# A nanobody against archaeal elongation factor 1-beta

The target was elongation factor 1-beta from Archaea: MNGMGRLITRVKIMPADIDVNLDALVEKVKGKMPDGVQVKRYSKEPIAFGINALLLDMVMDEDTADTDSLEEGLRSIDGVGEVEIVSMSRESARL

The starting nanobody, numbered sequentially rather than by an antibody scheme, was: QVQLQESGGGLVQAGGSLRLSCAASGRNFIILMMGWFRKAPGKEREFVAAIMRSRGKIYYADSVKGRFAFSRDNAKNTVYLQMNSLKPEDTAVYYCVALVLLFLGKGTRSIKSYWGQGTQVTVSS

Co-folded model of the target and the binder:
């Protein structure tokens, strides 16, 4: 039948400055994601100097996933300073 | 992959000055943020000063504002901390800290922090 699966791509975002509101940044990310890419959950991770990184779990279709486009799209959002793809794993696929 | 080397610590009398340096070395990285923390016996580690590359803004702890001056040489991946009007409570091990972006090949990037070994600053009364 359908063999298409979903990927969970874990992304770490360094904010552009220490005064960036990470909850607001998540809303900007959600509003700019292409069709088929959704923010499943997020958390805040201390990185250095009292700055937290935004850690996102993003769900996308395995067949159309393009992490280079995802990275570049995220890097273009106001308030994003830098982006790291932390991991990719397969979400459970069921028919 | 990145090494941080502090220098410039030492013993100085209250009211004196010292200048700390920290150089970052290695390959395939850029500095995102770089600065200083300090650790005194019996106290928790304390932020001192730092700069964020993207904005160029310098941040100071309230306890050192007006006495310490932070600067950098981007070409050498080096930061400096000019410490003036030193007080006995400034006595601590001063650590250089860098938040970097590593380029791991094939477009892969990693955000990592590095700490130096520390340099002792002792301010006698």
């Amino acid at each position: 039948m359908n063999g298409m699966g979903r990927l969970i791509t874990r992304v770490k975002i360094m904010p552009a400055d220490i005064d960036v509101n990470l909850d607001a940044l998540v809303e900007k990310v959600k509003g700019k994601m292409p069709d088929g890419v959704q923010v499943k959950r997020y958390s805040k991770e201390p990185i250095a100097f009292g700055i937290n990184a935004l850690l996102l779990d993003m769900v996308m279709d395995e067949d159309t996933a393009d992490t280079d486009s995802l990275e570049e799209g995220l890097r273009s959002i106001d308030g994003v300073g830098e982006v790291e793809i932390v991991s990719m794993s397969r979400e459970s696929a069921r028919l | 992959q990145v090494q941080l080397q502090e220098s410039g610590g030492g013993l100085v009398q209250a009211g004196g000055s010292l200048r700390l340096s920290c150089a970052a070395s290695g390959r395939n990285f850029i500095i995102l943020m770089m600065g200083w923390f300090r650790k005194a016996p019996g106290k928790e580690r304390e932020f001192v000063a730092a700069i964020m590359r993207s904005r160029g803004k310098i941040y100071y702890a309230d306890s050192v504002k007006g006495r310490f001056a932070f600067s950098r040489d981007n070409a050498k991946n080096t930061v400096y901390l000019q410490m003036n009007s030193l007080k006995p409570e400034d006595t601590a091990v001063y650590y250089c800290v860098a938040l970097v972006l590593l380029f791991l090949g094939k477009g892969t990037r990693s955000i990592k922090s590095y700490w130096g070994q520390g340099t002792q600053v002792t301010v006698s009364s």

All structures and binding effects described here were computed, and none was measured.

## The binding loops and the target's acidic residues

The first candidate carried G105P, at a CDR3 glycine with no lasting target contact. Predicted binding was essentially unchanged, and the starting nanobody remained the working design. The proline also stayed clear of the target, although the salt bridge from binder R109 to target E82 disappeared.

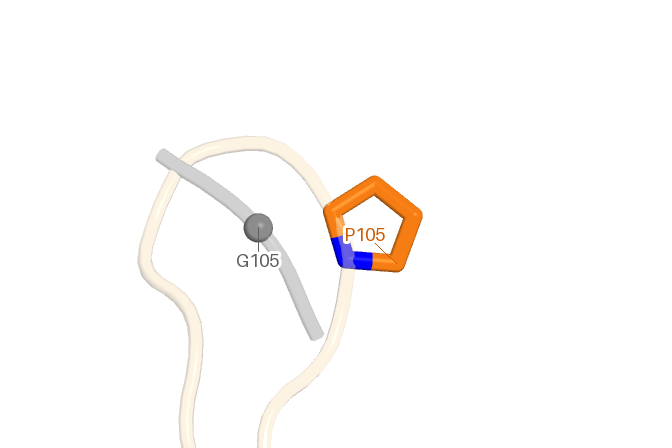
G105P is shown with the old residue gray and the new one orange; target residues, blue in close-ups, are too distant to appear. Only one of the repeated predictions is pictured each time, with dashes for its possible hydrogen bonds; some don't hold up in repeat predictions, and the text doesn't count them.

In Y59F+I111Y, the original CDR2 tyrosine had hydrogen-bonded to target D17 and touched I18, while the CDR3 isoleucine had rested on target E82 and E84, with a backbone hydrogen bond to E84. The pair was predicted to diminish binding severely. No reliable complex emerged, possibly because of the missing hydroxyl, the added bulk or both.

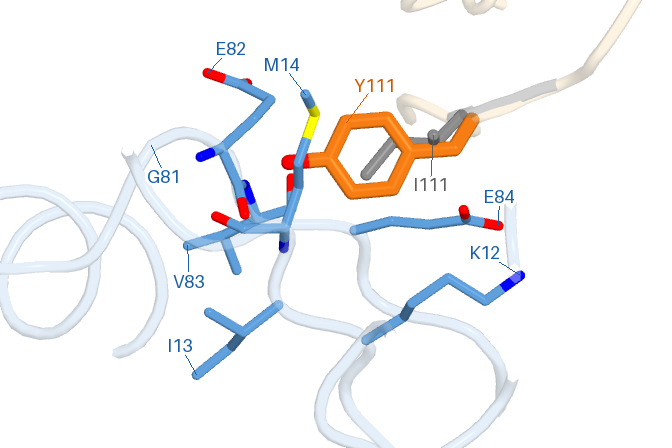
I111Y is overlaid on the earlier pose, near target K12, M14, E82 and E84.

I30R replaced a CDR1 residue that had no persistent contact. The model rated it neutral, and it was not kept. The arginine formed a salt bridge with target E82, but an exposed ion pair may barely repay the cost of displacing water.

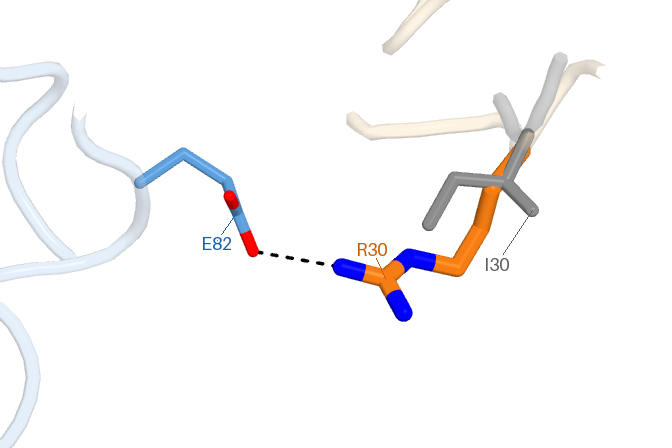
I30R is shown with target E82.

R55Y+L101Y changed a CDR2 arginine that lay against target D17 and formed a salt bridge with it, and a CDR3 leucine resting on target E82. This candidate came out behind in the prediction. Y55 touched target A16, while Y101 met target E84 and hydrogen-bonded to the V83 backbone. These contacts apparently could not offset the loss of the D17 salt bridge, binder R109's bridge to E82 and binder S54's hydrogen bond to target A16.

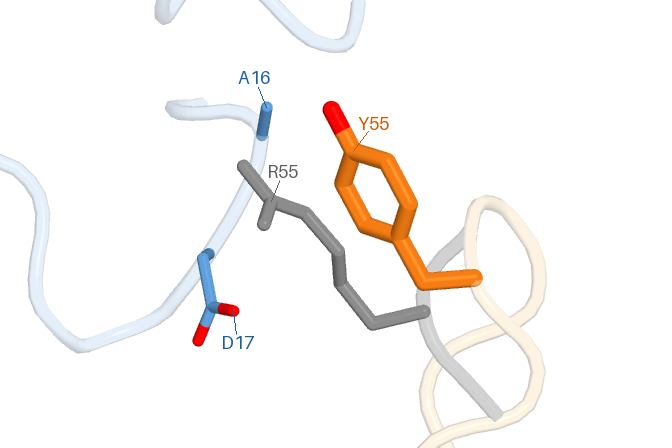
R55Y is shown with target A16 and D17.

## The surface around target M14 and F49

L99R altered a CDR3 leucine nestled against target M14 and I47. It was expected to reduce affinity sharply. The model found no dependable pose, plausibly because this hydrophobic patch offered no partner for a buried charge.

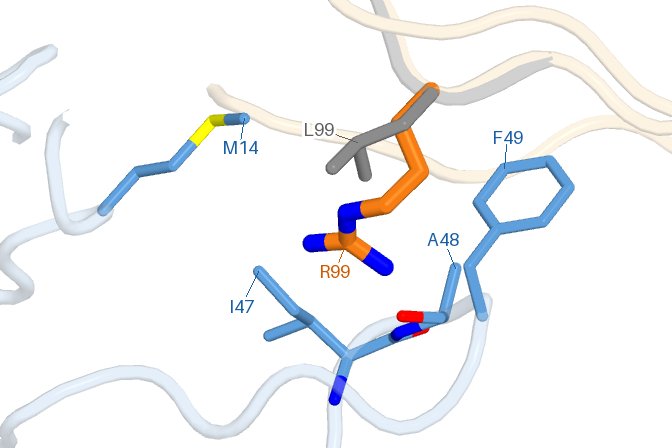
L99R is overlaid on the earlier pose, beside target M14, I47, A48 and F49.

Next came L32Y+G35N+L101I. In CDR1, L32 had contacted target M14 and G35 had grazed target F49, while L101 had rested on target E82. The candidate was far less likely to bind, by the model. Its placement was uncertain; enlarging both CDR1 residues may have crowded the interface.

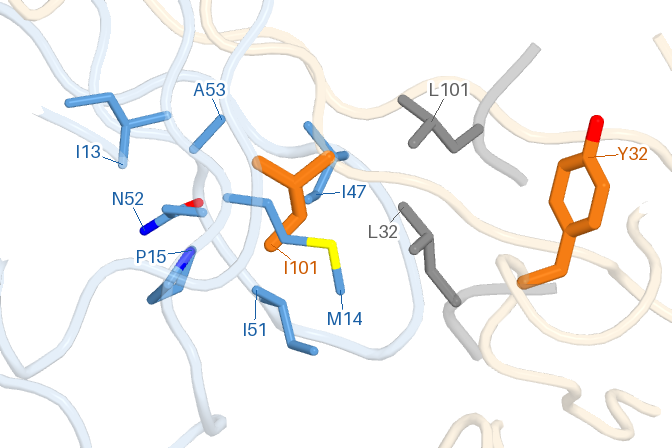
L101I and L32Y are overlaid on the earlier pose, with target residues including M14, P15, I47 and I51.

I30R+M33A+L99I revisited the noncontacting I30, together with M33, which had leaned on target F49 and I51, and L99, on target M14 and I47. The combination was predicted to boost binding and became the working design. R30 paired with target E82, A33 retained F49, and I99 added target A48 and F49 to the leucine's contacts. Binder M52 also gained target M14, I18 and I51. Since I30R alone had been neutral, closer hydrophobic packing was the likelier explanation, though the mutations' contributions could not be separated.

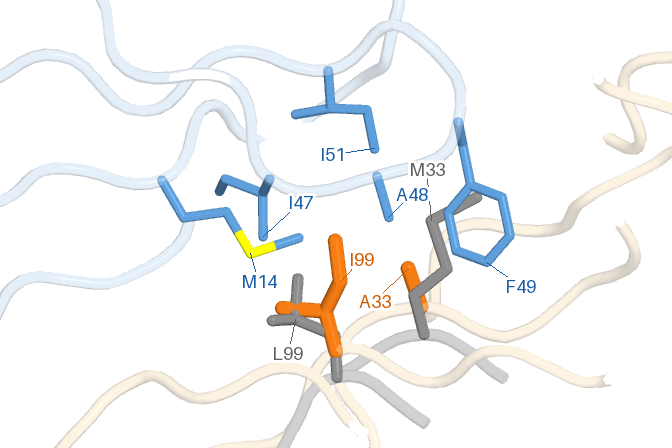
L99I and M33A are shown with target M14, I47, A48, F49 and I51.

## The edges of the hydrophobic patch

R55L+R109D replaced two arginines: R55 had lain against target D17, and R109 in CDR3 had formed a salt bridge with target E82 while sitting near the like-charged target R75. The prediction put this candidate far behind. L55 still touched D17, but D109 only brushed target E84, and binder R30 now lay near R75. Trading positive charges for a leucine and an acid probably suited this acidic surface poorly.

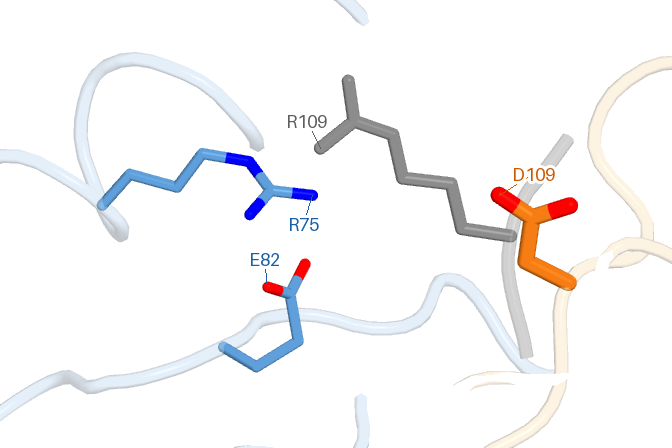
R109D is shown with target R75 and E82.

S113V changed a CDR3 serine that scarcely reached target I47. It was expected to enhance affinity and joined the working design. The valine settled against I47, suggesting that a small branched side chain usefully extended the hydrophobic contact.

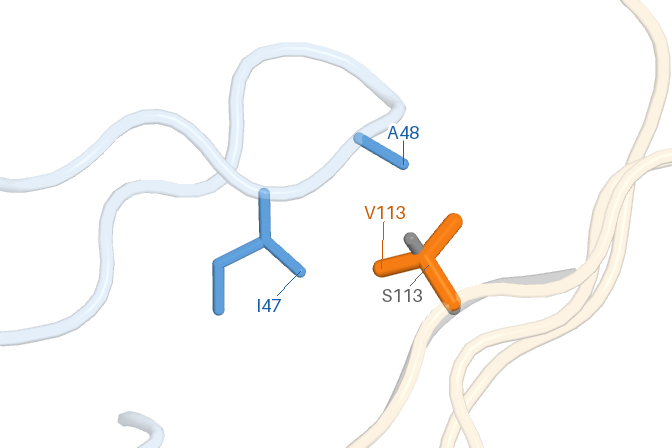
S113V is shown with target I47 and A48.

In L32R+G35D, the leucine had touched target M14 and E82, and the glycine had skimmed target F49. The pair was predicted to be highly damaging. R32 kept both contacts and added a salt bridge to E82, and binder S110 hydrogen-bonded to target E84. However, D35 sat at the fringe of target A48, F49 and I51, and binder A33, A50 and V97 all lost F49. The aspartate probably disturbed the pocket holding that ring.

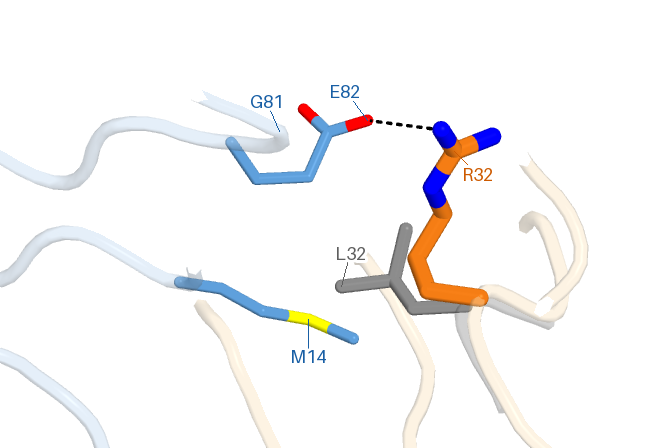
L32R is shown with target M14, G81 and E82.

M52W enlarged a CDR2 methionine that had spanned target M14, D17, I18 and I51. By the model, binding became less likely. The tryptophan lost I18 but reached target P15 and A16, hydrogen-bonding to the A16 backbone. These contacts did not explain the decline, though a rigid ring may have fitted less comfortably than flexible methionine.

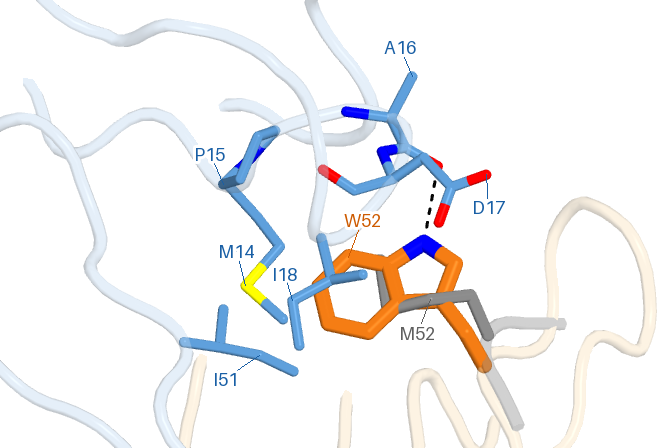
M52W is shown with target M14, P15, A16, D17, I18 and I51.

M34F+G35V+V97P centered on target F49, which M34 and G35 in CDR1 had touched lightly and V97 in CDR3 more firmly. Affinity was expected to fall steeply. F34 and P97 made no stable contact, and V35 only grazed target F49 and I51. Binder A33 and A50 lost F49, and M52 lost I51. Binder Y59 gained contacts with target I18 and D19, and I99 with I51, but these seemingly could not compensate for a disrupted F49 pocket.

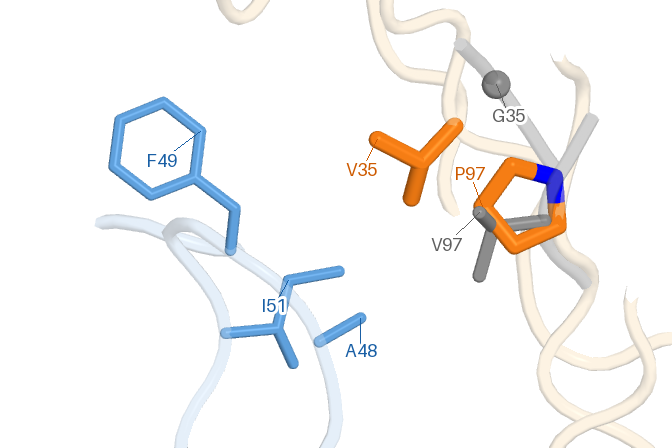
G35V and V97P are shown with target A48, F49 and I51.

R55N+V113Y replaced the arginine lying on target A16 and D17 and the valine on target I47. The candidate came out behind in the prediction. N55 hydrogen-bonded to D17, binder K57 formed a salt bridge with it, and binder S110 hydrogen-bonded to target E84. Yet Y113 hardly reached I47, so losing the valine's fit may have outweighed these polar gains.

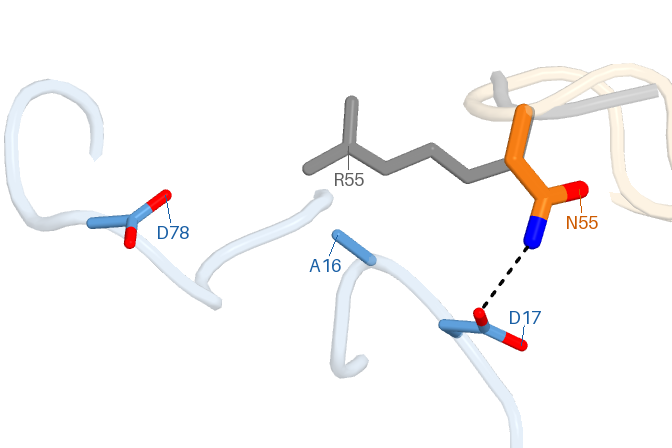
R55N is shown with target A16, D17 and D78.

## The central contact and its flanking loop and strand

L32Y+I99F put aromatic rings in place of L32, which had touched target M14 and E82, and I99, which had contacted target M14, I47, A48 and F49. The pair was predicted to diminish binding greatly. No trustworthy arrangement was found, perhaps because the rings crowded the space around M14.

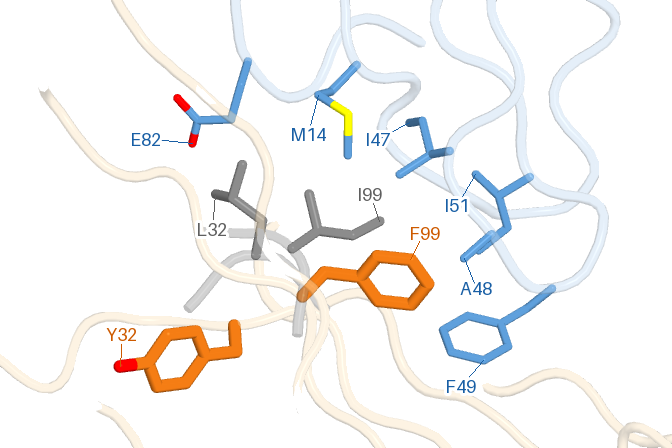
I99F and L32Y are shown with target M14, I47, A48, F49, I51 and E82.

I99D changed only that isoleucine, with its contacts to the same hydrophobic patch. The model made binding far less likely. Again it could not place the nanobody with confidence. Together with L99R, this suggested that the site disfavored either charge.

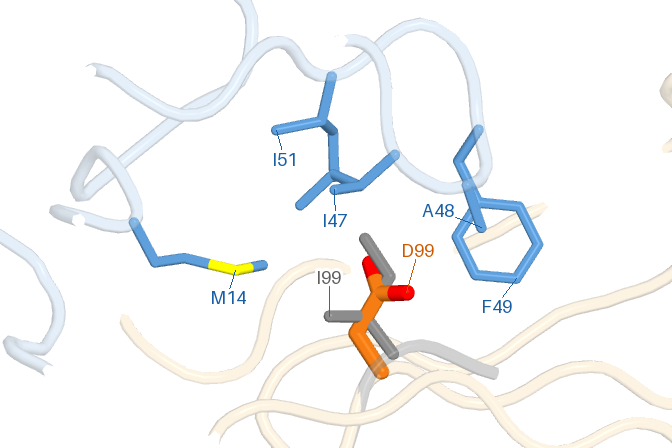
I99D is shown with target M14, I47, A48, F49 and I51.

I111Y was then tried alone, where isoleucine had lain against target K12, E82 and E84 and made a backbone hydrogen bond to E84. It was predicted to be very damaging. The tyrosine kept the side-chain contacts and reached target M14, but the hydrogen bond vanished and binder M52 lost M14. The ring probably pushed the CDR3 backbone away from the target strand, which could also account for the earlier Y59F+I111Y result.

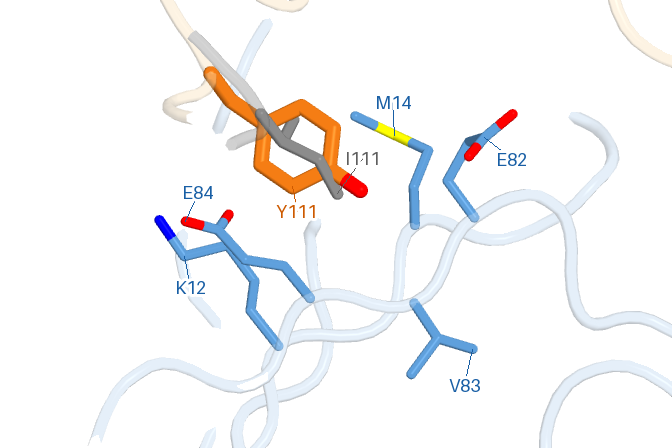
I111Y is shown with target K12, M14, E82, V83 and E84.

S54A+L101A trimmed a CDR2 serine that had hydrogen-bonded to the target A16 backbone and the leucine resting on target E82. This candidate came out ahead in the prediction and became the working design. A54 sat against A16, A101 retained E82, and binder R109 now pressed against target R75 and E82. The smaller residues may have let the loops settle closer, although neither was tested alone.

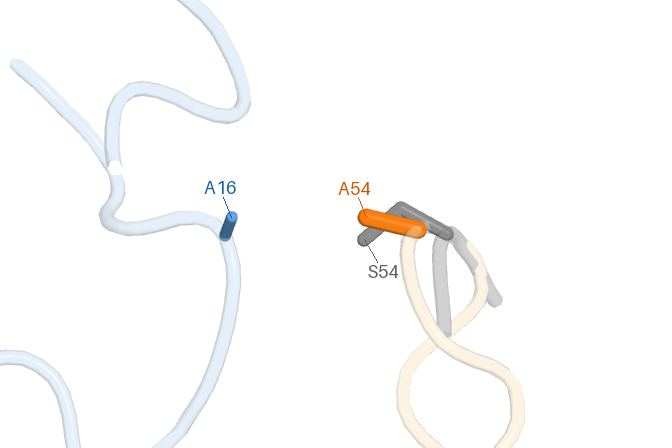
S54A is shown with target A16.

In Y59G+I111L, the tyrosine had hydrogen-bonded to target D17 and touched I18, while the isoleucine had contacted target K12, E82 and E84. The pair was expected to reduce affinity. L111 preserved those contacts and the backbone hydrogen bond to E84, whereas G59 no longer engaged the target, making the lost tyrosine the likelier cause.

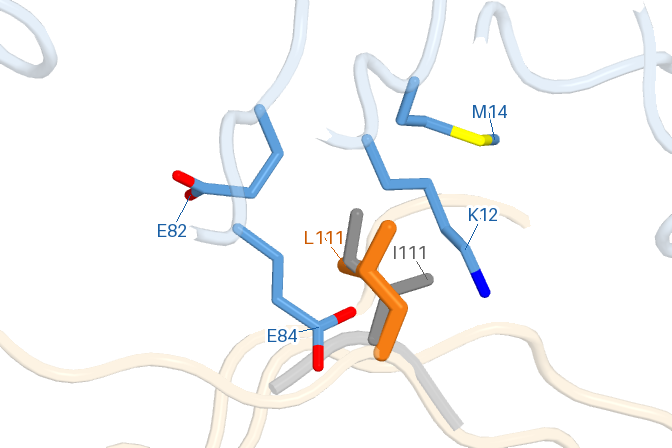
I111L is shown with target K12, M14, E82 and E84.

A50V+I99W+S110R enlarged A50 in CDR2, which had touched target F49; I99, on target M14, I47, A48 and F49; and S110 in CDR3, which had brushed target E84. Predicted binding dropped markedly. R110 lay against E84 and binder K57 paired with target D19, but V50 and W99 both exchanged F49 for target I51. Binder A33 also lost F49, and M52 lost M14 and I51. The added bulk probably dislodged F49 from its pocket.

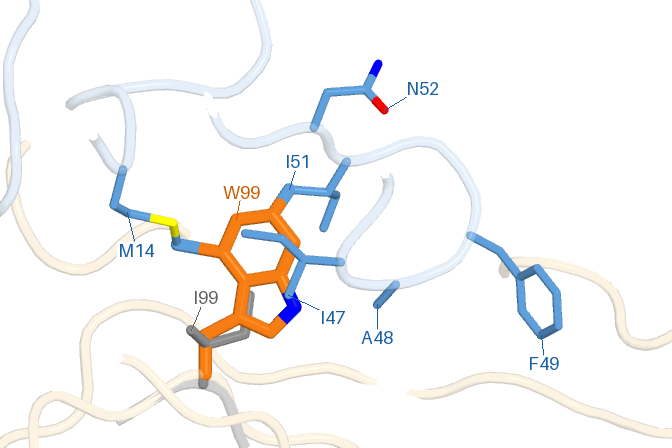
I99W is shown with target M14, I47, A48, F49, I51 and N52.

## What the target asks of a binder

The best design carried I30R+M33A+L99I+S113V+S54A+L101A and came out far ahead of the start in the prediction, with a confidently modelled interface: QVQLQESGGGLVQAGGSLRLSCAASGRNFRILAMGWFRKAPGKEREFVAAIMRARGKIYYADSVKGRFAFSRDNAKNTVYLQMNSLKPEDTAVYYCVAIVALFLGKGTRSIKVYWGQGTQVTVSS

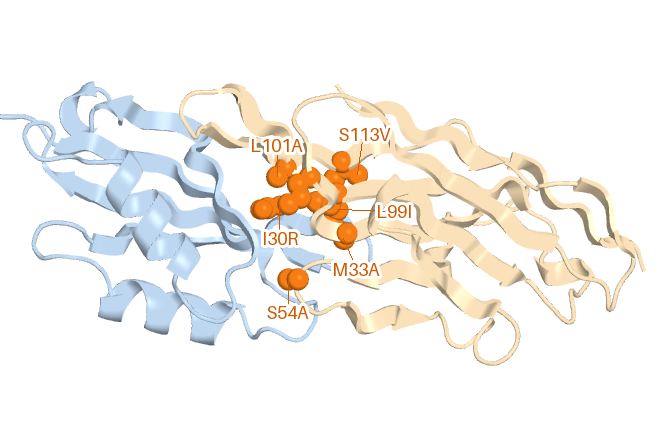
The final complex is shown with the target pale blue, the binder pale orange and the changed side chains as orange spheres.

The predictions favored a close-fitting hydrophobic pocket for target F49, formed by binder A33, F37, F47, A50, V97 and I99, with glycine retained at 35. Around target M14 and I47, they favored nonaromatic hydrophobic residues: L32, M52, I99 and V113. At the edges, they favored binder Y59 bonded to target D17, an aliphatic residue at 111 that preserved the backbone hydrogen bond to target E84, alanines at 54 and 101 as a pair, and arginines at 55 and 109, which in the final model formed salt bridges with target D78 and E82.

The changes to avoid, by the model, were charge at binder position 99, large rings at 52 or 111, and combinations that crowded the surface around target M14 and F49. Extra salt bridges and hydrogen bonds did not rescue predicted binding once that packing was disturbed.